Target, a bacterial YbjN domain-containing protein: MSNWDKDSFIEHMRENCSREIAKIGEAIIQFAEQHASDISWGRGTDHGTMTYRCDSDDGNLPLFHMTSIGQLNLQINFMRSKEIPPMVIRDVVIKLESNFLMDYDEDGYPSDVFVSMEDLFHTQSQVDKFIKTMEGATYRLKQ

Starting binder, a 92-residue minibinder: LSERYREARESIEKIEDPEKRAAGLKMLEDGREIVKEAGFYAEIAKNLSPNEVVFYFSNLLIENGLAKEMAAFSDKELSELLANIAFALIDQ

This is the structural model for those sequences.
Amino acid sequence: MSNWDKDSFIEHMRENCSREIAKIGEAIIQFAEQHASDISWGRGTDHGTMTYRCDSDDGNLPLFHMTSIGQLNLQINFMRSKEIPPMVIRDVVIKLESNFLMDYDEDGYPSDVFVSMEDLFHTQSQVDKFIKTMEGATYRLKQ
Amino acid sequence: LSERYREARESIEKIEDPEKRAAGLKMLEDGREIVKEAGFYAEIAKNLSPNEVVFYFSNLLIENGLAKEMAAFSDKELSELLANIAFALIDQ
């Protein structure tokens, strides 16, 4: 029943991830503080979970989660379940697939996929593209 | 404990991979307490589509530190497991 905060989350990333992944996590947190409608840090005993939330016409939506052990969960299928305008979802999916070799197939009843940040981010350009993709999605959801 | 909860547990206990089996049991057992604490039962869930129920339950687990357990499963396995657990827990 631990309540995490920004400082405990960052400290845990520094202890449990590579130095490079922890720096990327801090950049994503800085982005989140500038653009999210809401941020939460989780209640887990073993690690923190930053949840990036956006206000939209369909409510306050989680767009992605980042864990203090270096995982990301992108809420693509969650947004599909909320009847978000297809253009918003398609733009995010196209950018994720073209920049990161991701597959966000909408077949069946799938959960949203976890990805390791070490597998996702190999260059600063990839970090910048992820942030820009999430910024664009945030802008479109707020409209 | 309800019959649906018992059936969900038995299904998870049949998983041959010990890491997946342990992860699934933790999701079920911790999920029961998480759902109780959040008040996420059938009365609240009745206004949600079946997909929304599963995704809200998934987000409850993620925010309560179960991302590592959930990541033990493939996308299809996780989707089926989450649905099985979520509907077993909200019917209590």

The site spanned a set of target strands (including T49, R53 and H65), a helical stretch (N77, F78 and S81) and loops carrying R43, K82 and Y109 to F114. The binder met it mainly through helices 4, 5 and 6. All structures here were modelled, so every effect on binding is a prediction rather than a measurement.

## Design 1: P50M+N59L

In binder helix 4, P50 had no lasting target contact, while N59 hydrogen-bonded to target H65 and Q75. According to the prediction, the P50M+N59L variant bound far worse than the starting binder. No reliable pose emerged. Leucine cannot make the amide's hydrogen bonds, a likely cost, though P50M may have contributed.

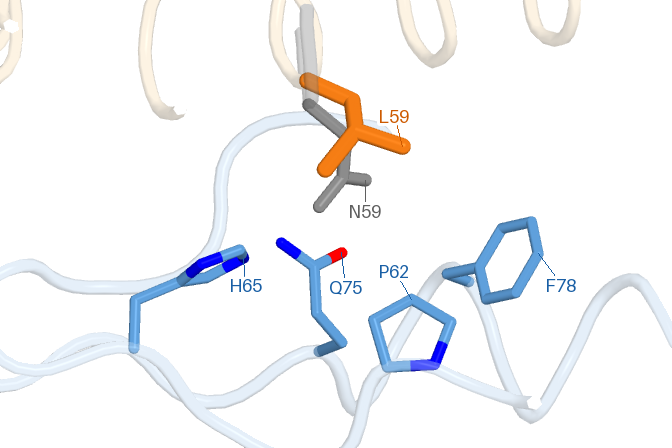
N59L beside target H65, Q75 and F78, with the old side chain gray, the new one orange and target residues blue. Dashes in these pictures mark polar contacts in a single prediction; the text counts only contacts that most of the models share.

## Design 2: E37K+E52K

Binder E37 (helix 2) and E52 (helix 4) formed salt bridges with target R43 and K82, respectively. E37K+E52K was computed to be highly unfavorable for binding. The binder's placement became uncertain, probably because the lysines turned attraction into repulsion.

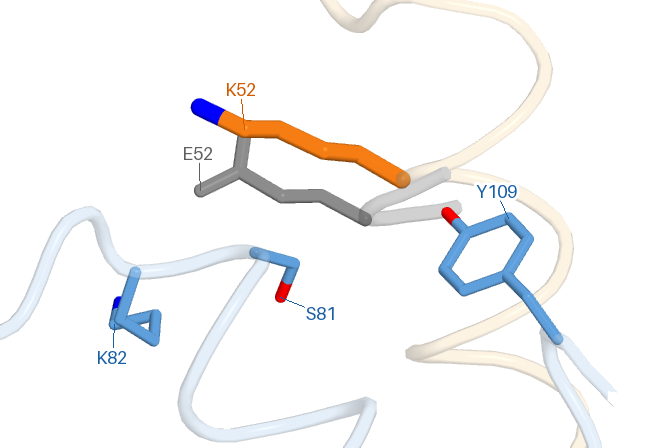
E52K with target S81, K82 and Y109.

## Design 3: F55D

Binder F55, in helix 4, lay against target N77, F78, S81, P110 and S111. Where F55D was made, predicted affinity fell steeply. The model gave no dependable complex. Burying a carboxylate among these uncharged residues may have been too costly.

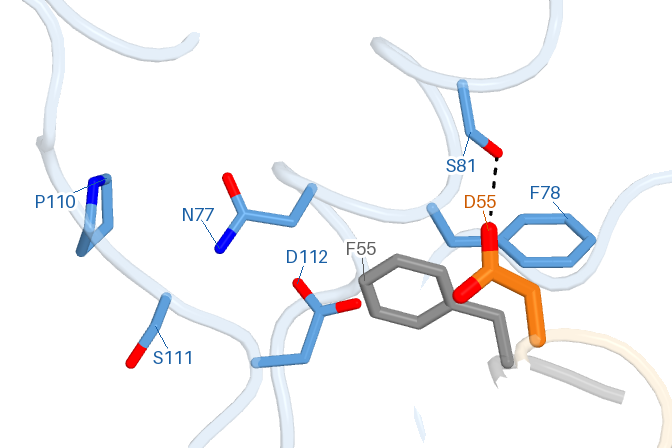
F55D among target N77, F78, S81 and P110.

## Design 4: E63R

In helix 4, binder E63 made a backbone-to-backbone hydrogen bond with target R43 and a salt bridge with target R53. Relative to the best design so far, still the start, E63R gave a much poorer predicted binder. Its pose was unresolved, plausibly because the longer, positive side chain crowded and repelled target R53.

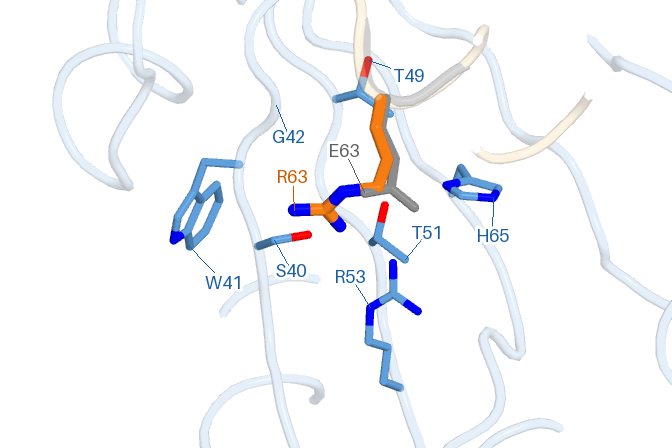
E63R laid onto the earlier pose, with target S40, R53 and H65.

## Design 5: E63D+A71K

These replacements shortened binder E63, the partner of target R53, and enlarged A71 in helix 5, which grazed target Q71 and F114. With E63D+A71K, the binder was expected to bind far less avidly. No convincing pose was found. Aspartate kept the charge but perhaps lacked the reach, or the lysine may have fitted poorly.

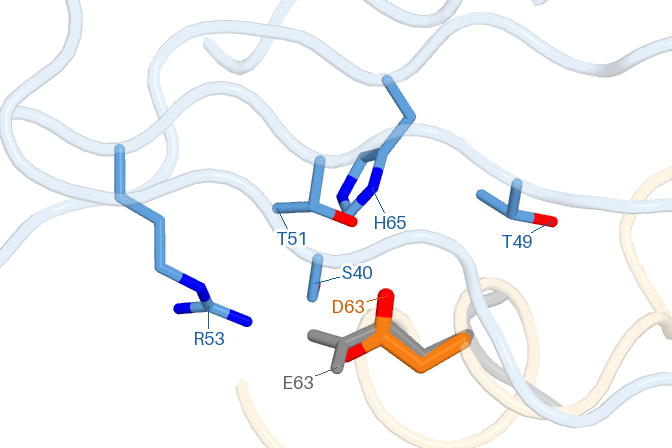
E63D laid onto the earlier pose, near target S40, T51 and R53.

## Design 6: E37N+K68H

Binder E37 paired with target R43, and K68 in helix 5 rested on target I69. The prediction had the E37N+K68H variant binding worse than the start. N37 only brushed target M1, H68 only brushed target Q71, and binder Y56 came off target F78. Either the lost salt bridge or the looser packing could have been responsible.

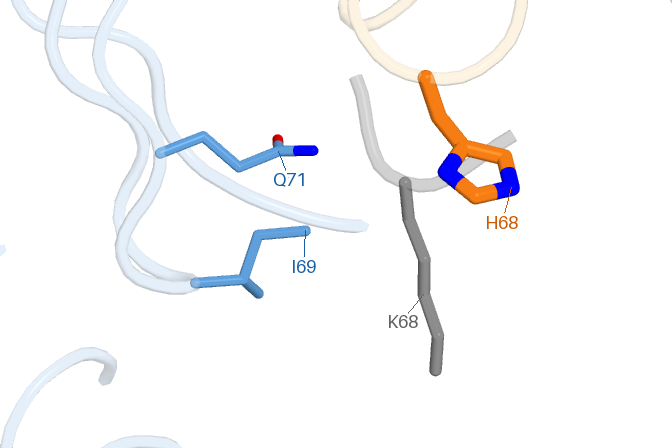
K68H with target I69 and Q71.

## Design 7: I62S

Binder I62, in helix 4, nestled against target H65 and F114 while its backbone hydrogen-bonded to target T49. I62S was predicted to be strongly unfavorable for binding. The binder could not be placed reliably. Serine was probably too small and polar to cover those rings.

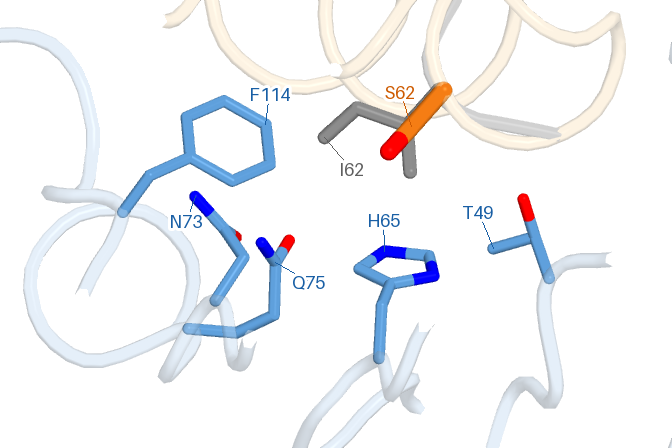
I62S laid onto the earlier pose, with target T49, H65 and F114.

## Design 8: F55N

This replacement put an amide where binder F55 had touched target N77, F78, S81, P110 and S111. Where F55N was made, modelled affinity climbed sharply, and this became the best design so far.

N55 hydrogen-bonded to target S81 and the backbone of target N77 while staying against target F78. That ring also gained contact with binder N59 and lost it with binder Y56. The similarly sized aspartate had fared badly, which suggests that the site suited a neutral side chain able to donate hydrogen bonds.

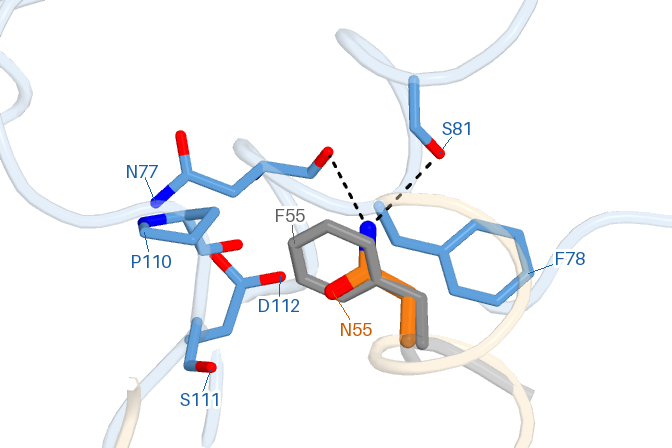
F55N among target N77, F78 and S81.

## Design 9: K68W+S79W

With F55N retained, binder K68 touched target I69, and S79 in helix 6 touched target P110 and hydrogen-bonded to target S111. Relative to the best design so far, K68W+S79W gave a roughly equivalent predicted binder and was not kept. W68 still met target I69, and W79 lay on target P110 and S111. New hydrogen bonds, from binder A67 to target H47 and binder D75 to target S111, may have offset the loss of the serine's.

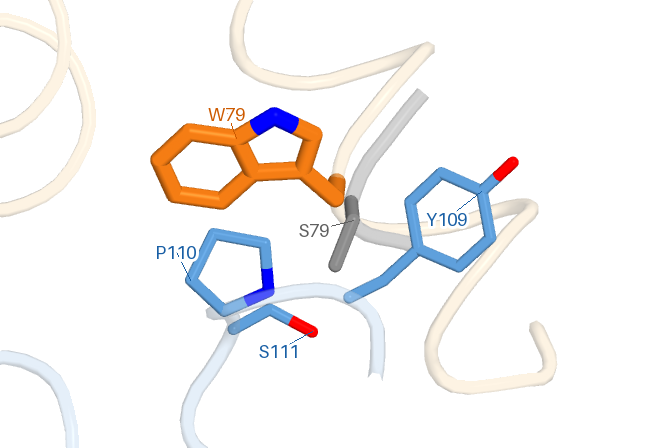
S79W with target Y109, P110 and S111.

## Design 10: N64D+K68Q

Binder N64, in helix 4, skimmed target R43 and G44, while K68 leaned on target I69. With N64D+K68Q, the binder was predicted to bind more avidly, and both replacements were carried forward.

D64 formed a salt bridge with target R43, and Q68 stayed on target I69. Binder E52 also settled against target K82, and binder E63 gained a hydrogen bond to target S40. The new charge pair was a plausible cause, though neither replacement was tried alone.

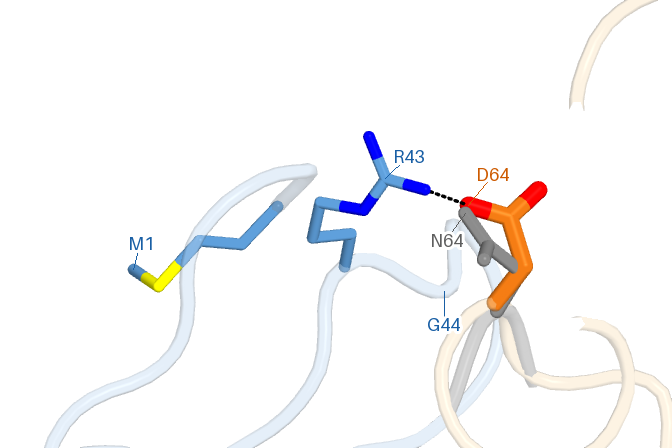
N64D with target M1, R43 and G44.

## Design 11: N59Y+D75Q

Binder N59 hydrogen-bonded to target H65 and Q75 and touched target F78; D75 in helix 6 touched target P110. According to the prediction, the N59Y+D75Q variant bound far worse than design 10. No trustworthy pose resulted. A tyrosine may have been too bulky for the asparagine's polar niche, although this pair did not isolate it.

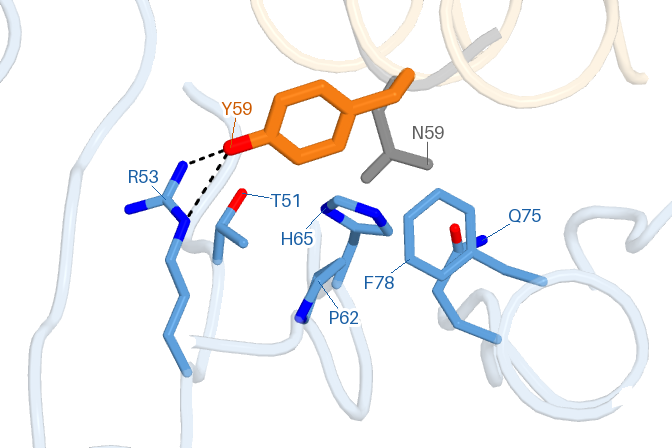
N59Y near target H65, Q75 and F78.

## Design 12: N55H+Q68D

Binder N55 hydrogen-bonded to target N77 and S81, and Q68 lay on target I69. N55H+Q68D was computed to be very unfavorable for binding. The complex was too uncertain to read contacts from. Histidine's ring may not have matched the amide's geometry, and aspartate may have been a poor neighbor for the hydrophobic isoleucine.

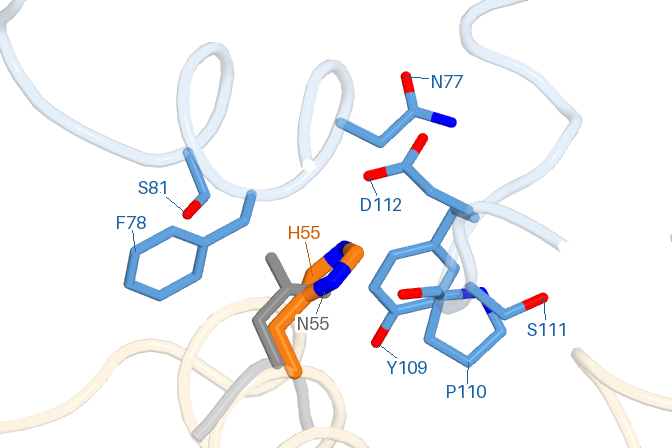
N55H among target N77, F78 and S81.

## Design 13: E63N+S79L

Binder E63 engaged target S40, R43 and R53, while S79 sat against target P110. Where E63N+S79L was made, predicted affinity dropped far below that of design 10.

The pose shifted: N63 now hydrogen-bonded to target T51, R53, H65 and Q75, L79 had no stable partner, and binder E52 lost target S81 and K82. Removing the charge at position 63 may have released an anchor, which the new hydrogen bonds did not make up for.

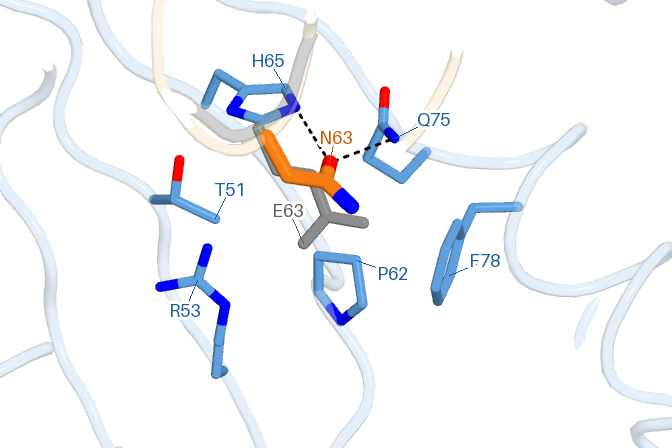
E63N with target R53, H65 and Q75, the old binder laid onto the new pose.

## Design 14: N51D+N59E

In helix 4, binder N51 grazed target S81, and N59 contacted target H65, Q75 and F78. Relative to the best design so far, N51D+N59E gave a far poorer binder in the model. No clear pose remained. Glutamate's extra length and inability to donate hydrogen bonds were possible causes, as was the added charge at position 51.

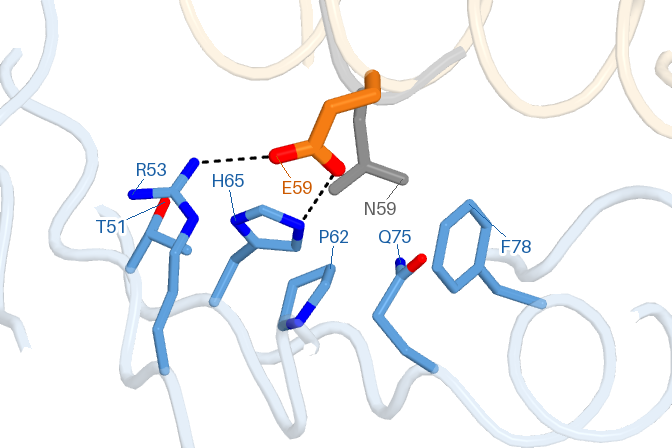
N59E near target R53, H65, Q75 and F78.

## Design 15: A71Y

Binder A71, in helix 5, made only glancing contact with target Q71. With A71Y, the binder was expected to bind less avidly than design 10. Y71 reached target F114, and binder Q68 and S79 gained hydrogen bonds to target Q71 and S111, respectively. These added contacts did not explain the decline.

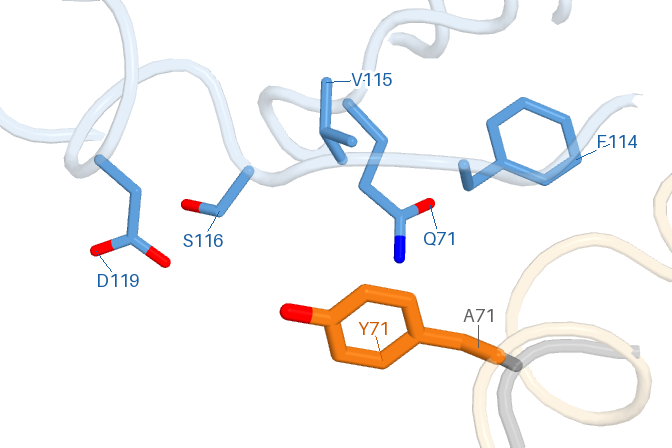
A71Y with target Q71 and F114.

## Design 16: F40D+D75Q

Binder F40, in helix 3, had no persistent target contact, and D75 rested on target P110. According to the prediction, the F40D+D75Q variant bound better than design 10, and it became the best design so far.

D40 stayed out of contact. The binder's new Q75 hydrogen-bonded to the target backbone at Y109 and S111 and lay against target Y109 and V113. Binder K76 met target Y109 and binder S79 bonded to target S111, although binder E37 lost its salt bridge to target R43. The longer, neutral glutamine probably suited this loop's backbone, but F40D may also have mattered.

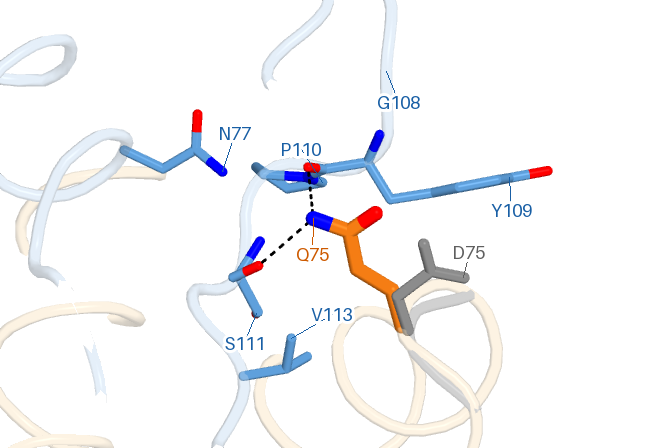
D75Q beside target Y109, P110, S111 and V113.

## Design 17: L48Q+N59G

Binder L48, in a loop, brushed target K82, while N59 still held target H65, Q75 and F78. L48Q+N59G was predicted to be highly unfavorable for binding compared with design 16. Neither new residue kept hold of the target, and binder N55 and Q75 lost their bonds to the target backbone at N77 and Y109. Glycine removed the amide and may also have loosened helix 4.

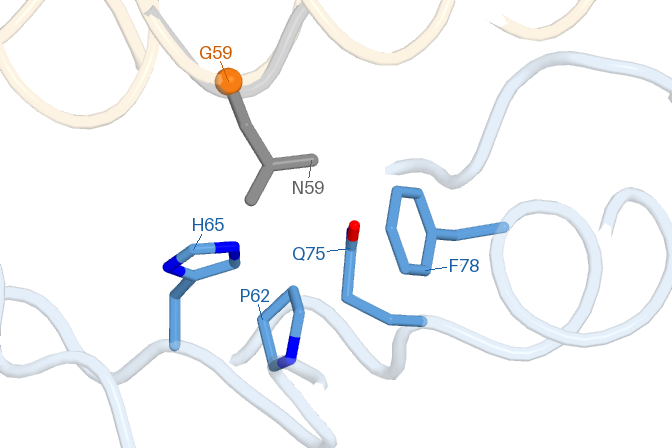
N59G with target H65, Q75 and F78.

## Design 18: I34M+A67M

Binder I34 (helix 2) lightly touched target R43, and A67 (helix 5) sat on target F114. Where I34M+A67M was made, computed affinity fell far below that of design 16. M34 had no lasting contact, while M67 spread over target T67, N73 and F114. Binder E52 drew away from target S81 and K82, and binder N55 lost its bond to target N77, suggesting that added bulk disturbed the seating of helix 4.

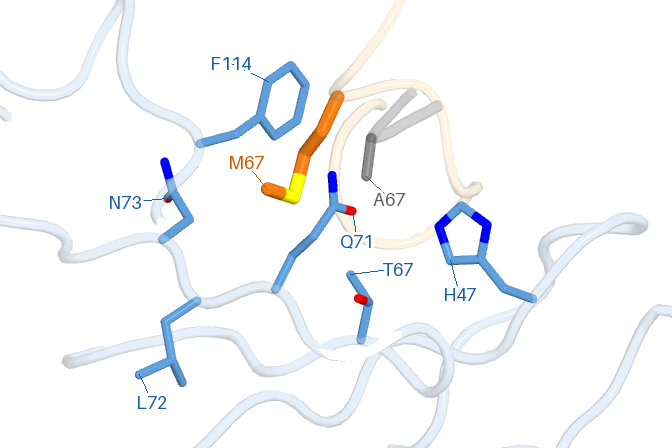
A67M with target T67, N73 and F114.

## The best design overall

Design 16, carrying F40D+F55N+N64D+K68Q+D75Q, was the best overall. It was predicted to bind far better than the start, with a confidently modelled interface.

Its sequence: LSERYREARESIEKIEDPEKRAAGLKMLEDGREIVKEAGDYAEIAKNLSPNEVVNYFSNLLIEDGLAQEMAAFSQKELSELLANIAFALIDQ

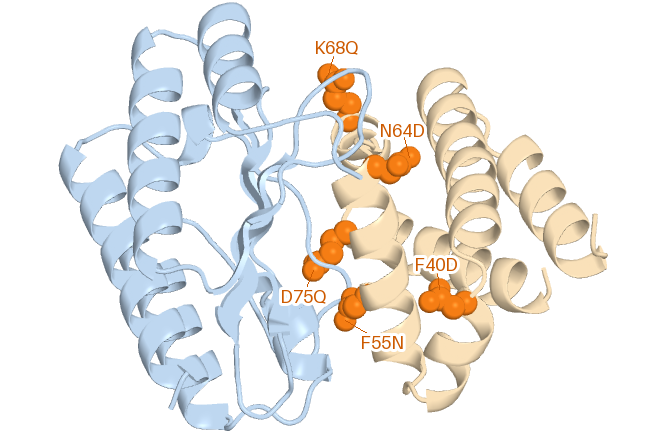
The final complex, with the target pale blue, the binder pale orange and side chains that differ from the start as orange spheres.

## What this target wants from a binder

The predictions favored a largely polar helix 4 as the core of the interface. Small neutral amides suited binder positions 55 (facing target N77 and S81) and 59 (facing target H65 and Q75), alongside a hydrophobic I62 over target H65 and F114. Acids were favored at 52 and 64, opposite target K82 and R43. Glutamate fared best at 63, where it bonded to target S40 in the final model and paired with target R53 in earlier ones.

Beyond that helix, the predictions favored alanine at binder positions 67 and 71 and glutamine at 75, against the target's Y109 to V113 loop. Positions 68 and 79 tolerated a pair of tryptophans without gain. The changes to avoid were positive charges facing the target's basic residues, aspartate at 55, serine at 62, extra bulk at 67 or 71, and replacement of N59 or E63. Several of these preferences, including those at 59, 64, 67 and 75, rested only on paired replacements.